Mutating a minibinder against a ComF family protein

The starting design is a 72-residue minibinder modelled against a ComF family protein from Actinomycetaceae.

Target sequence: MPRAPCDTDGSGVTVPMAFIGRYDGELRNIIIASKHSPTFRGDDFLYDAGASVGRRLATALPGDDPWWVIPAPSSWKRVLHGKNVTGAFARGVAMGLAQVSGRPARVVGAVRLRFGVRSQAGRGRRGRRLDRAGSMRRRLHIPANVAVVIVDDVLTTGATCREVARAVGRVDAVGVCARV

Starting design: MDRIEGRFRVILAEYGGRPVFSLVPAAEEDGDVVAKPIHVDIATLKILKKSKFSEEEIKEALEIAKRLKGEL

The predicted pose of the binder on its target:
Amino acid sequence: MPRAPCDTDGSGVTVPMAFIGRYDGELRNIIIASKHSPTFRGDDFLYDAGASVGRRLATALPGDDPWWVIPAPSSWKRVLHGKNVTGAFARGVAMGLAQVSGRPARVVGAVRLRFGVRSQAGRGRRGRRLDRAGSMRRRLHIPANVAVVIVDDVLTTGATCREVARAVGRVDAVGVCARV
Amino acid sequence: MDRIEGRFRVILAEYGGRPVFSLVPAAEEDGDVVAKPIHVDIATLKILKKSKFSEEEIKEALEIAKRLKGEL
């Protein structure tokens, strides 16, 4: 089982990770079209990809706790004018987790981008540290008795995943559609 | 197998080394998507694991499992 360095405290601890494939070729084209083409209908693919990822993670993570699937935020993911690529994928992950584990799964928008940080921080001298460390905030209480699965469309360095994990305070697994 | 049967999406799965039908309806609670499974042992048609469901939903899931077993 692949692993991601998605810790809450910078310790370098890794968690189980699943993905469909590398961020290249046809998979890359589908993800790009889903993000940028208002007429491209990628939701069924992304839902099925999410279900495949969820089924794999469920086999690697025994237990009885309910699942919370927490999508990573982004500026385009919260814009009201287009499809939310991570939304369809996240719904699929919840379905696949539930299907294999027998445990209920919930998609929870627990993390938001900090609204004022980007506008205030602008470009301070030397690119203020707030831009890097505090870009996300948790908006909901996370129960101690849930298994947390962070999801996003593409994993590159893992910086987004770590920022979500730090904001939530807990992470048990990561699911992405594609990996660089 | 990956089929839609009434309110359930059904797959063949394994639970505790035993083949099961996994039946999952999609639902929403307070605006969140919630997936709630029922696992039915194919050999005995008994529920091995489930989330909370109404008695009507359980009856529907067991009827589906019985019919699908007959198709195997």

Every structure here is computed, and every binding outcome is inferred from those models rather than measured.

The binder lays its fifth strand alongside a target strand, with backbone hydrogen bonds from binder Val33 and Ala35 to target Val107 and Ala105. Binder Glu29 and Asp32 form salt bridges with target Arg106. Binder Ile11, Ser22, Val24, Pro37 and His39 cover a target helix and the loop after it, from Met95 to Arg103. Each candidate is made from the best design so far, called the template, and compared with it. Mutated residues are always the binder's.

1. Ala13 to Leu, Tyr15 to Lys and Val33 to Pro. Predicted binding is sharply reduced. In the template, Ala13 and Tyr15 only graze target Gln99 and Ser101, while Val33 rests against target Arg91 and pairs its backbone with Val107. The candidate has no reliable placement. Proline lacks the backbone NH used in strand pairing, making it a plausible cause, though its effect is not isolated.

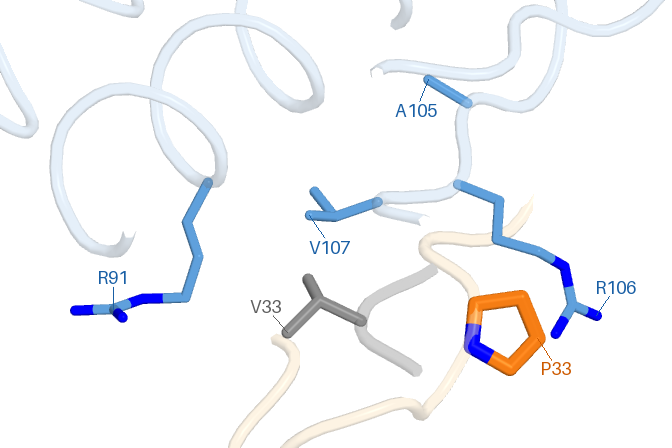
Val33 to Pro, overlaid on the template's pose, with the old side chain gray, the new one orange and target Arg91, Ala105, Arg106 and Val107 blue. Only one of the repeated predictions is pictured each time, with dashes for its possible hydrogen bonds; a bond that most other predictions lack is treated as absent in the text.

2. Lys49 to Asn and Ser51 to Lys. The pair greatly reduces predicted binding. Lys49, on the seventh strand, forms a salt bridge with target Asp64 and touches Gly102, and loop residue Ser51 brushes target Pro104. Neutral asparagine cannot keep that bridge, and a lysine two positions along apparently does not compensate, although the new contacts are too uncertain to read.

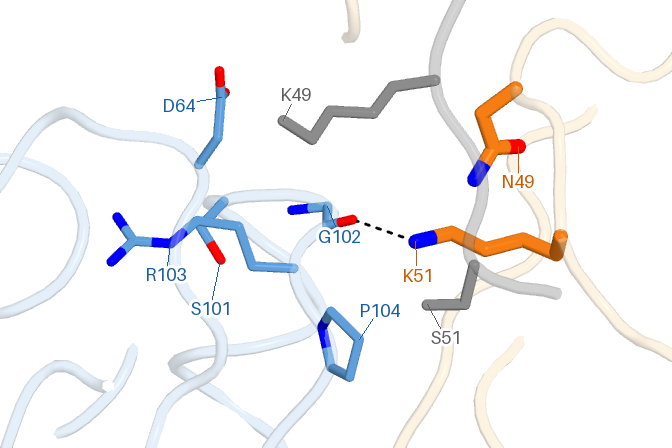
Lys49 to Asn and Ser51 to Lys, with target Asp64, Gly102 and Pro104.

3. Asp2 to Gln, Ile11 to Asn and Ser51 to Tyr. Predicted binding is much reduced, and no dependable complex emerges. The mutations remove the charge that pairs Asp2 with target Arg55, make the side chain against target Gln99 polar, and put a large ring near target Pro104. Any of these could contribute.

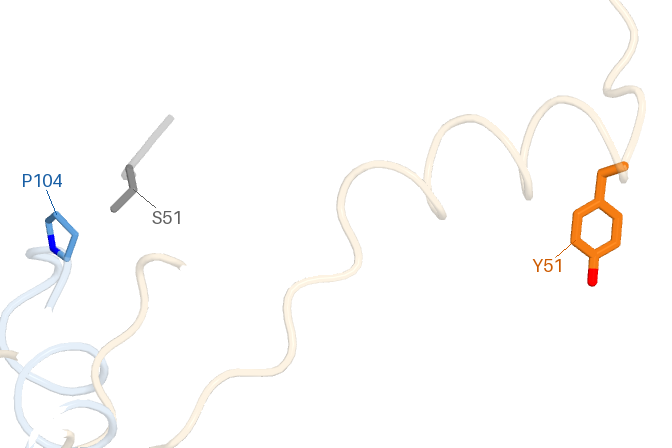
Ser51 to Tyr on the template's pose, beside target Pro104.

4. Tyr15 to Phe and Val33 to Ile. Predicted binding is improved, and this candidate becomes the template. Ile33 keeps valine's contacts with target Arg91 and Val107, including the backbone bond, and remains a beta-branched residue suited to a strand. Phe15, on the second strand, lightly touches target Val100 as well as Ser101. Elsewhere, binder Arg9 gains a salt bridge with target Asp48, while also nearing the like charge of Arg55. Better nonpolar packing or the new bridge may explain the gain, which belongs to the two mutations jointly.

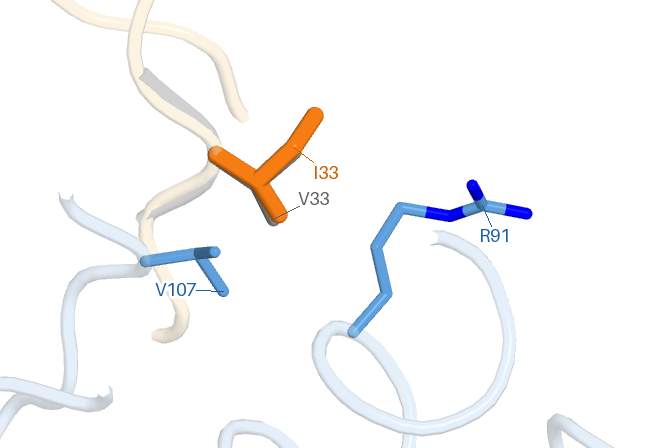
Val33 to Ile, with target Arg91 and Val107.

5. Ile33 to Glu and Lys46 to Glu. The result is a large reduction in predicted binding, with no trustworthy pose. Lys46 lies in a loop without lasting target contact, so suspicion falls mainly on position 33. Glutamate there would set a charge against nonpolar target Val107, a cost that nearby target Arg91 may not offset.

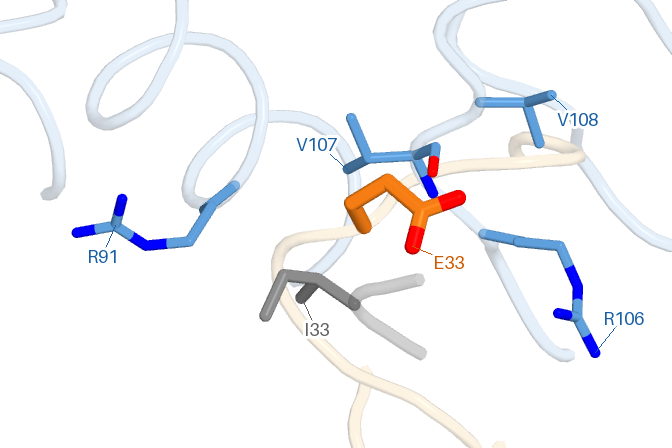
Ile33 to Glu on the template's pose, near target Arg91, Arg106, Val107 and Val108.

6. Glu29 to Arg. This mutation alone strongly reduces predicted binding. Glu29, on the fourth strand, holds target Arg106 through a salt bridge and a backbone hydrogen bond. The candidate cannot be placed with confidence, but repulsion between the new arginine and Arg106 is a reasonable inference.

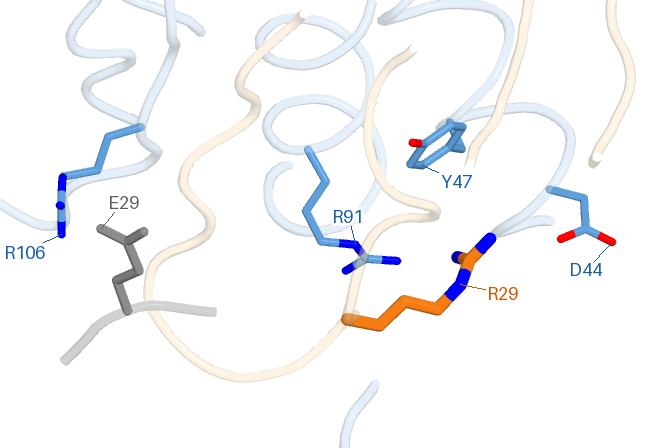
Glu29 to Arg on the template's pose, with target Asp44, Tyr47, Arg91 and Arg106.

7. Ile33 to Glu and Pro37 to Asn. Predicted binding is heavily reduced, leaving the binder's position unresolved. Besides placing a charge by target Val107 again, this candidate removes the loop proline that sits against target Ala98, Gly102 and Arg103. Both mutations probably cost nonpolar contact, in unknown shares.

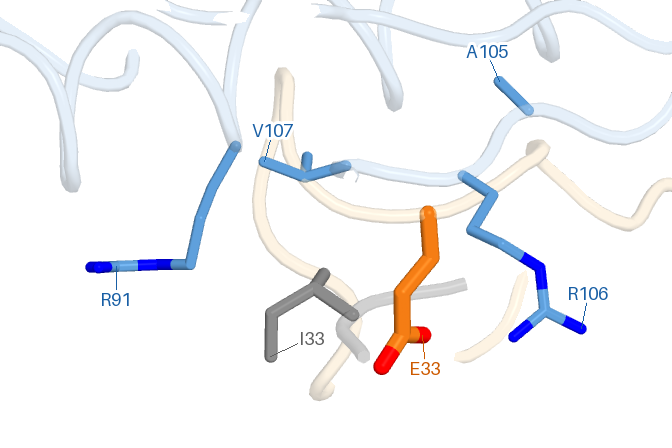
Ile33 to Glu on the template's pose, with target Arg91 and Ala105 to Val107.

8. Ser51 to Met. Predicted binding is reduced by a wide margin. Serine makes only a glancing contact with target Pro104, and the methionine candidate yields no reliable interface. The loop may have room only for a small residue, but the contacts do not explain so large a loss.

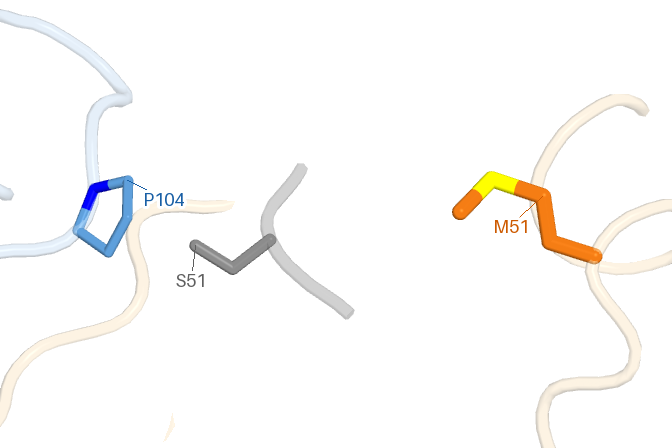
Ser51 to Met on the template's pose, next to target Pro104.

9. Glu29 to Asp, Lys36 to Arg and His39 to Phe. Together they improve predicted binding, and all three pass into the template. On the sixth strand, Phe39 gives up histidine's hydrogen bond to the backbone of target Gln99 and lies against Gln99, Ser101 and Gly102, where the helix ends. The shorter Asp29 loses hold of target Arg106, and Arg36 loses lysine's faint contact with target Pro104. Meanwhile, binder Glu28 gains a salt bridge with target Arg91. The broader ring contact and new bridge may outweigh the losses, but no single mutation can be credited.

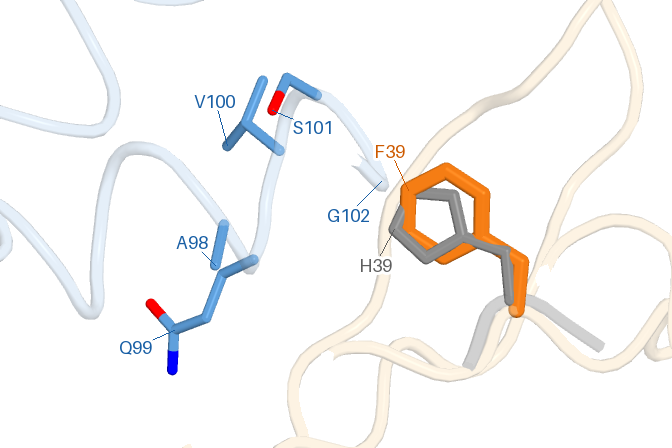
His39 to Phe, with target Ala98 through Gly102.

10. Arg9 to Trp, Ile11 to His and Ala35 to Asp. Predicted binding is severely reduced, with no settled placement. In the template, Arg9 bridges to target Asp48 and leans on Met95, Ile11 meets target Gln99, and Ala35 pairs with target Ala105. Tryptophan cannot form the bridge, and aspartate, a poor strand former, may disturb the pairing.

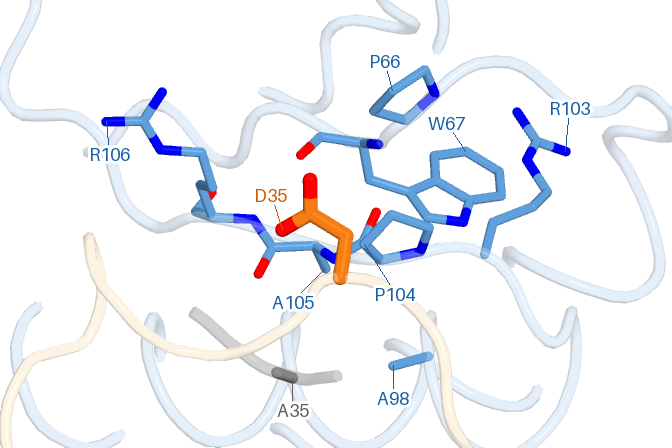
Ala35 to Asp on the template's pose, with target residues including Ala98, Pro104 and Ala105.

11. Arg9 to Leu, Glu14 to Leu and Phe39 to Tyr. This set greatly reduces predicted binding, and its contacts cannot be read reliably. Glu14 has no steady target partner to lose. Likelier causes are the missing charge opposite target Asp48, or the hydroxyl added to the ring beside target Gln99, Ser101 and Gly102.

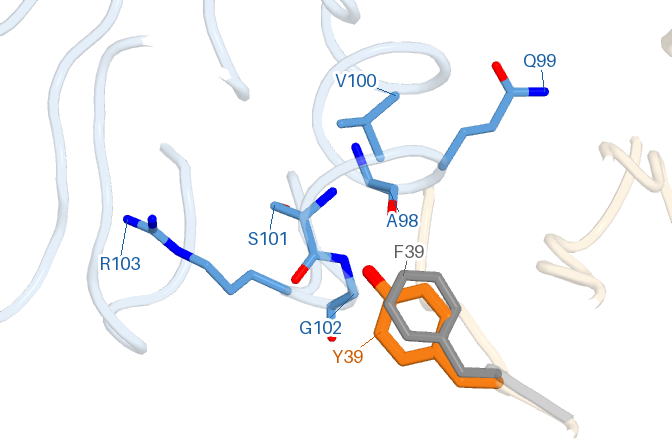
Phe39 to Tyr on the template's pose, with target Ala98 through Arg103.

12. Asp32 to Asn, Ile33 to Val and Phe39 to His. Predicted binding is steeply reduced, and the pose becomes uncertain. Valine and histidine both supported an interface in the starting design, which points toward the loss of the Asp32 salt bridge with target Arg106. The two reversions may also cost some packing.

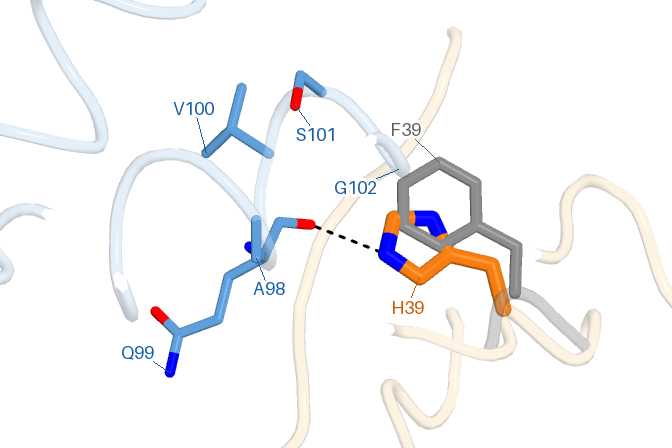
Phe39 to His, with target Ala98 through Gly102.

13. Pro37 to Glu. A large reduction in predicted binding follows. Proline nestles against target Ala98, Gly102, Arg103 and Pro104, between the helix and the strand, whereas the glutamate candidate finds no convincing position. The compact ring probably both fills this corner and stiffens the binder's loop, which a flexible, charged side chain would do poorly.

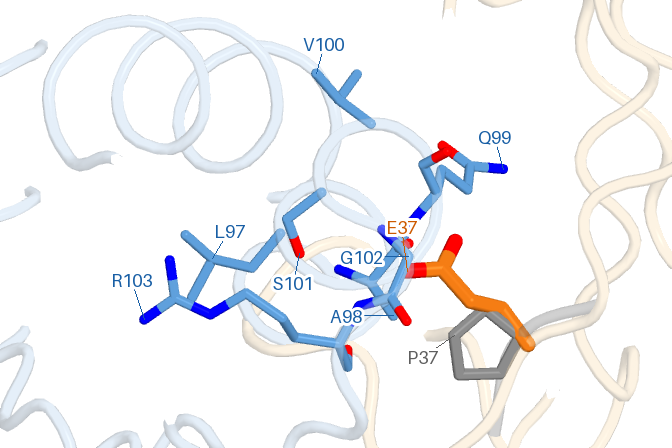
Pro37 to Glu on the template's pose, with target Leu97 through Arg103.

14. Phe39 to Asn. Predicted binding is markedly reduced, far below the template's, and no dependable pose remains. Small, polar asparagine presumably cannot replace the flat surface that phenylalanine presents to target Gln99, Ser101 and Gly102.

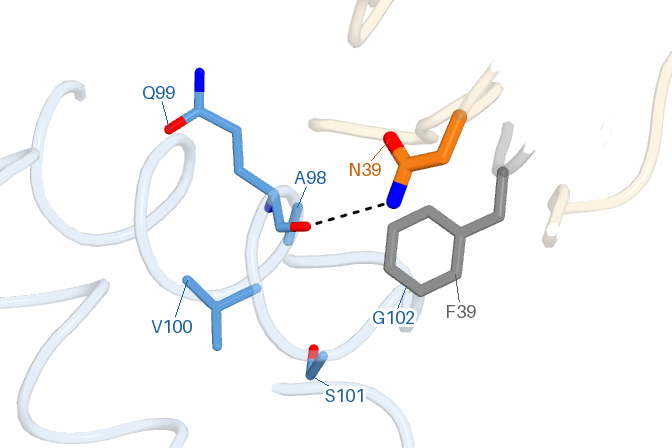
Phe39 to Asn, with target Ala98 through Gly102.

15. Ala26 to Glu. Predicted binding is improved, and the mutation is kept. Alanine on the fourth strand makes no lasting target contact, while the longer glutamate reaches target Tyr47, hydrogen bonding to it and resting against it. Binder Asp29 also engages target Arg106 through a salt bridge, a backbone hydrogen bond and packing, while the bridge from binder Glu28 to target Arg91 disappears. The gain plausibly reflects both the new contact and this rearrangement.

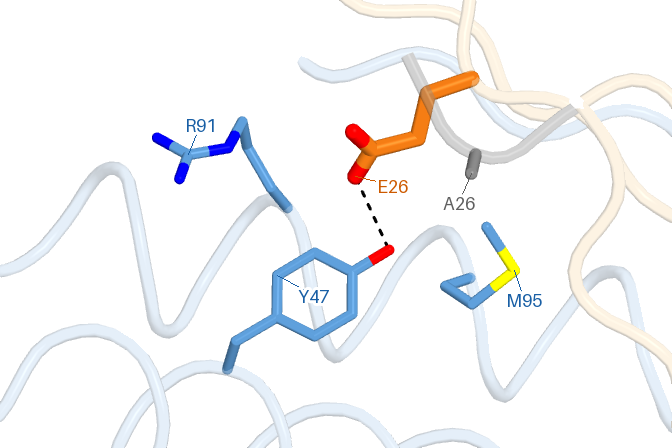
Ala26 to Glu, with the old binder overlaid on the new pose, near target Tyr47, Arg91 and Met95.

Candidate 15 is the best design, with predicted binding greatly improved over the start. It carries Tyr15 to Phe, Ala26 to Glu, Glu29 to Asp, Val33 to Ile, Lys36 to Arg and His39 to Phe.

Final design: MDRIEGRFRVILAEFGGRPVFSLVPEAEDDGDIVARPIFVDIATLKILKKSKFSEEEIKEALEIAKRLKGEL

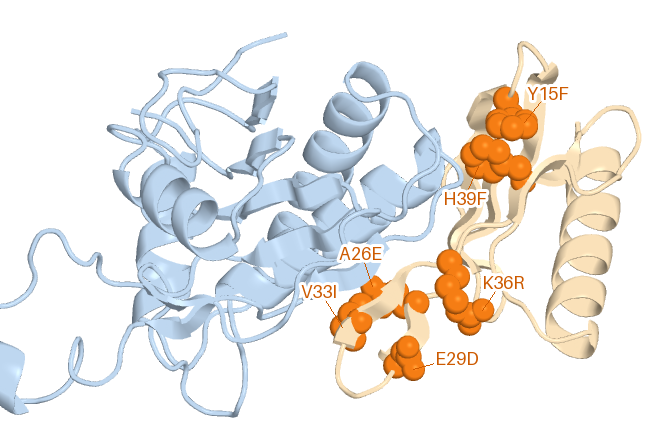
The final complex, with the target pale blue, the binder pale orange and side chains that differ from the start as orange spheres.

The predictions favor a binder that pairs with the target strand at Ala105 and Val107, using nonpolar, beta-branched Ile33 and small Ala35. They favor nonpolar cover over the target helix and following loop, from binder Ile11, Val24 and especially Pro37 and Phe39. Around this core they favor complementary polar groups: binder Asp29 and Asp32 at target Arg106, Glu26 at target Tyr47, Arg9 at target Asp48, and Lys49 at target Asp64.

Single mutations argue against a positive charge at binder position 29, glutamate at 37, asparagine at 39 and a bulky replacement for Ser51. The predictions also disfavor proline or charge at 33, aspartate at 35, and loss of the charges at 9, 32 and 49, though less certainly, since those mutations appear only in combinations.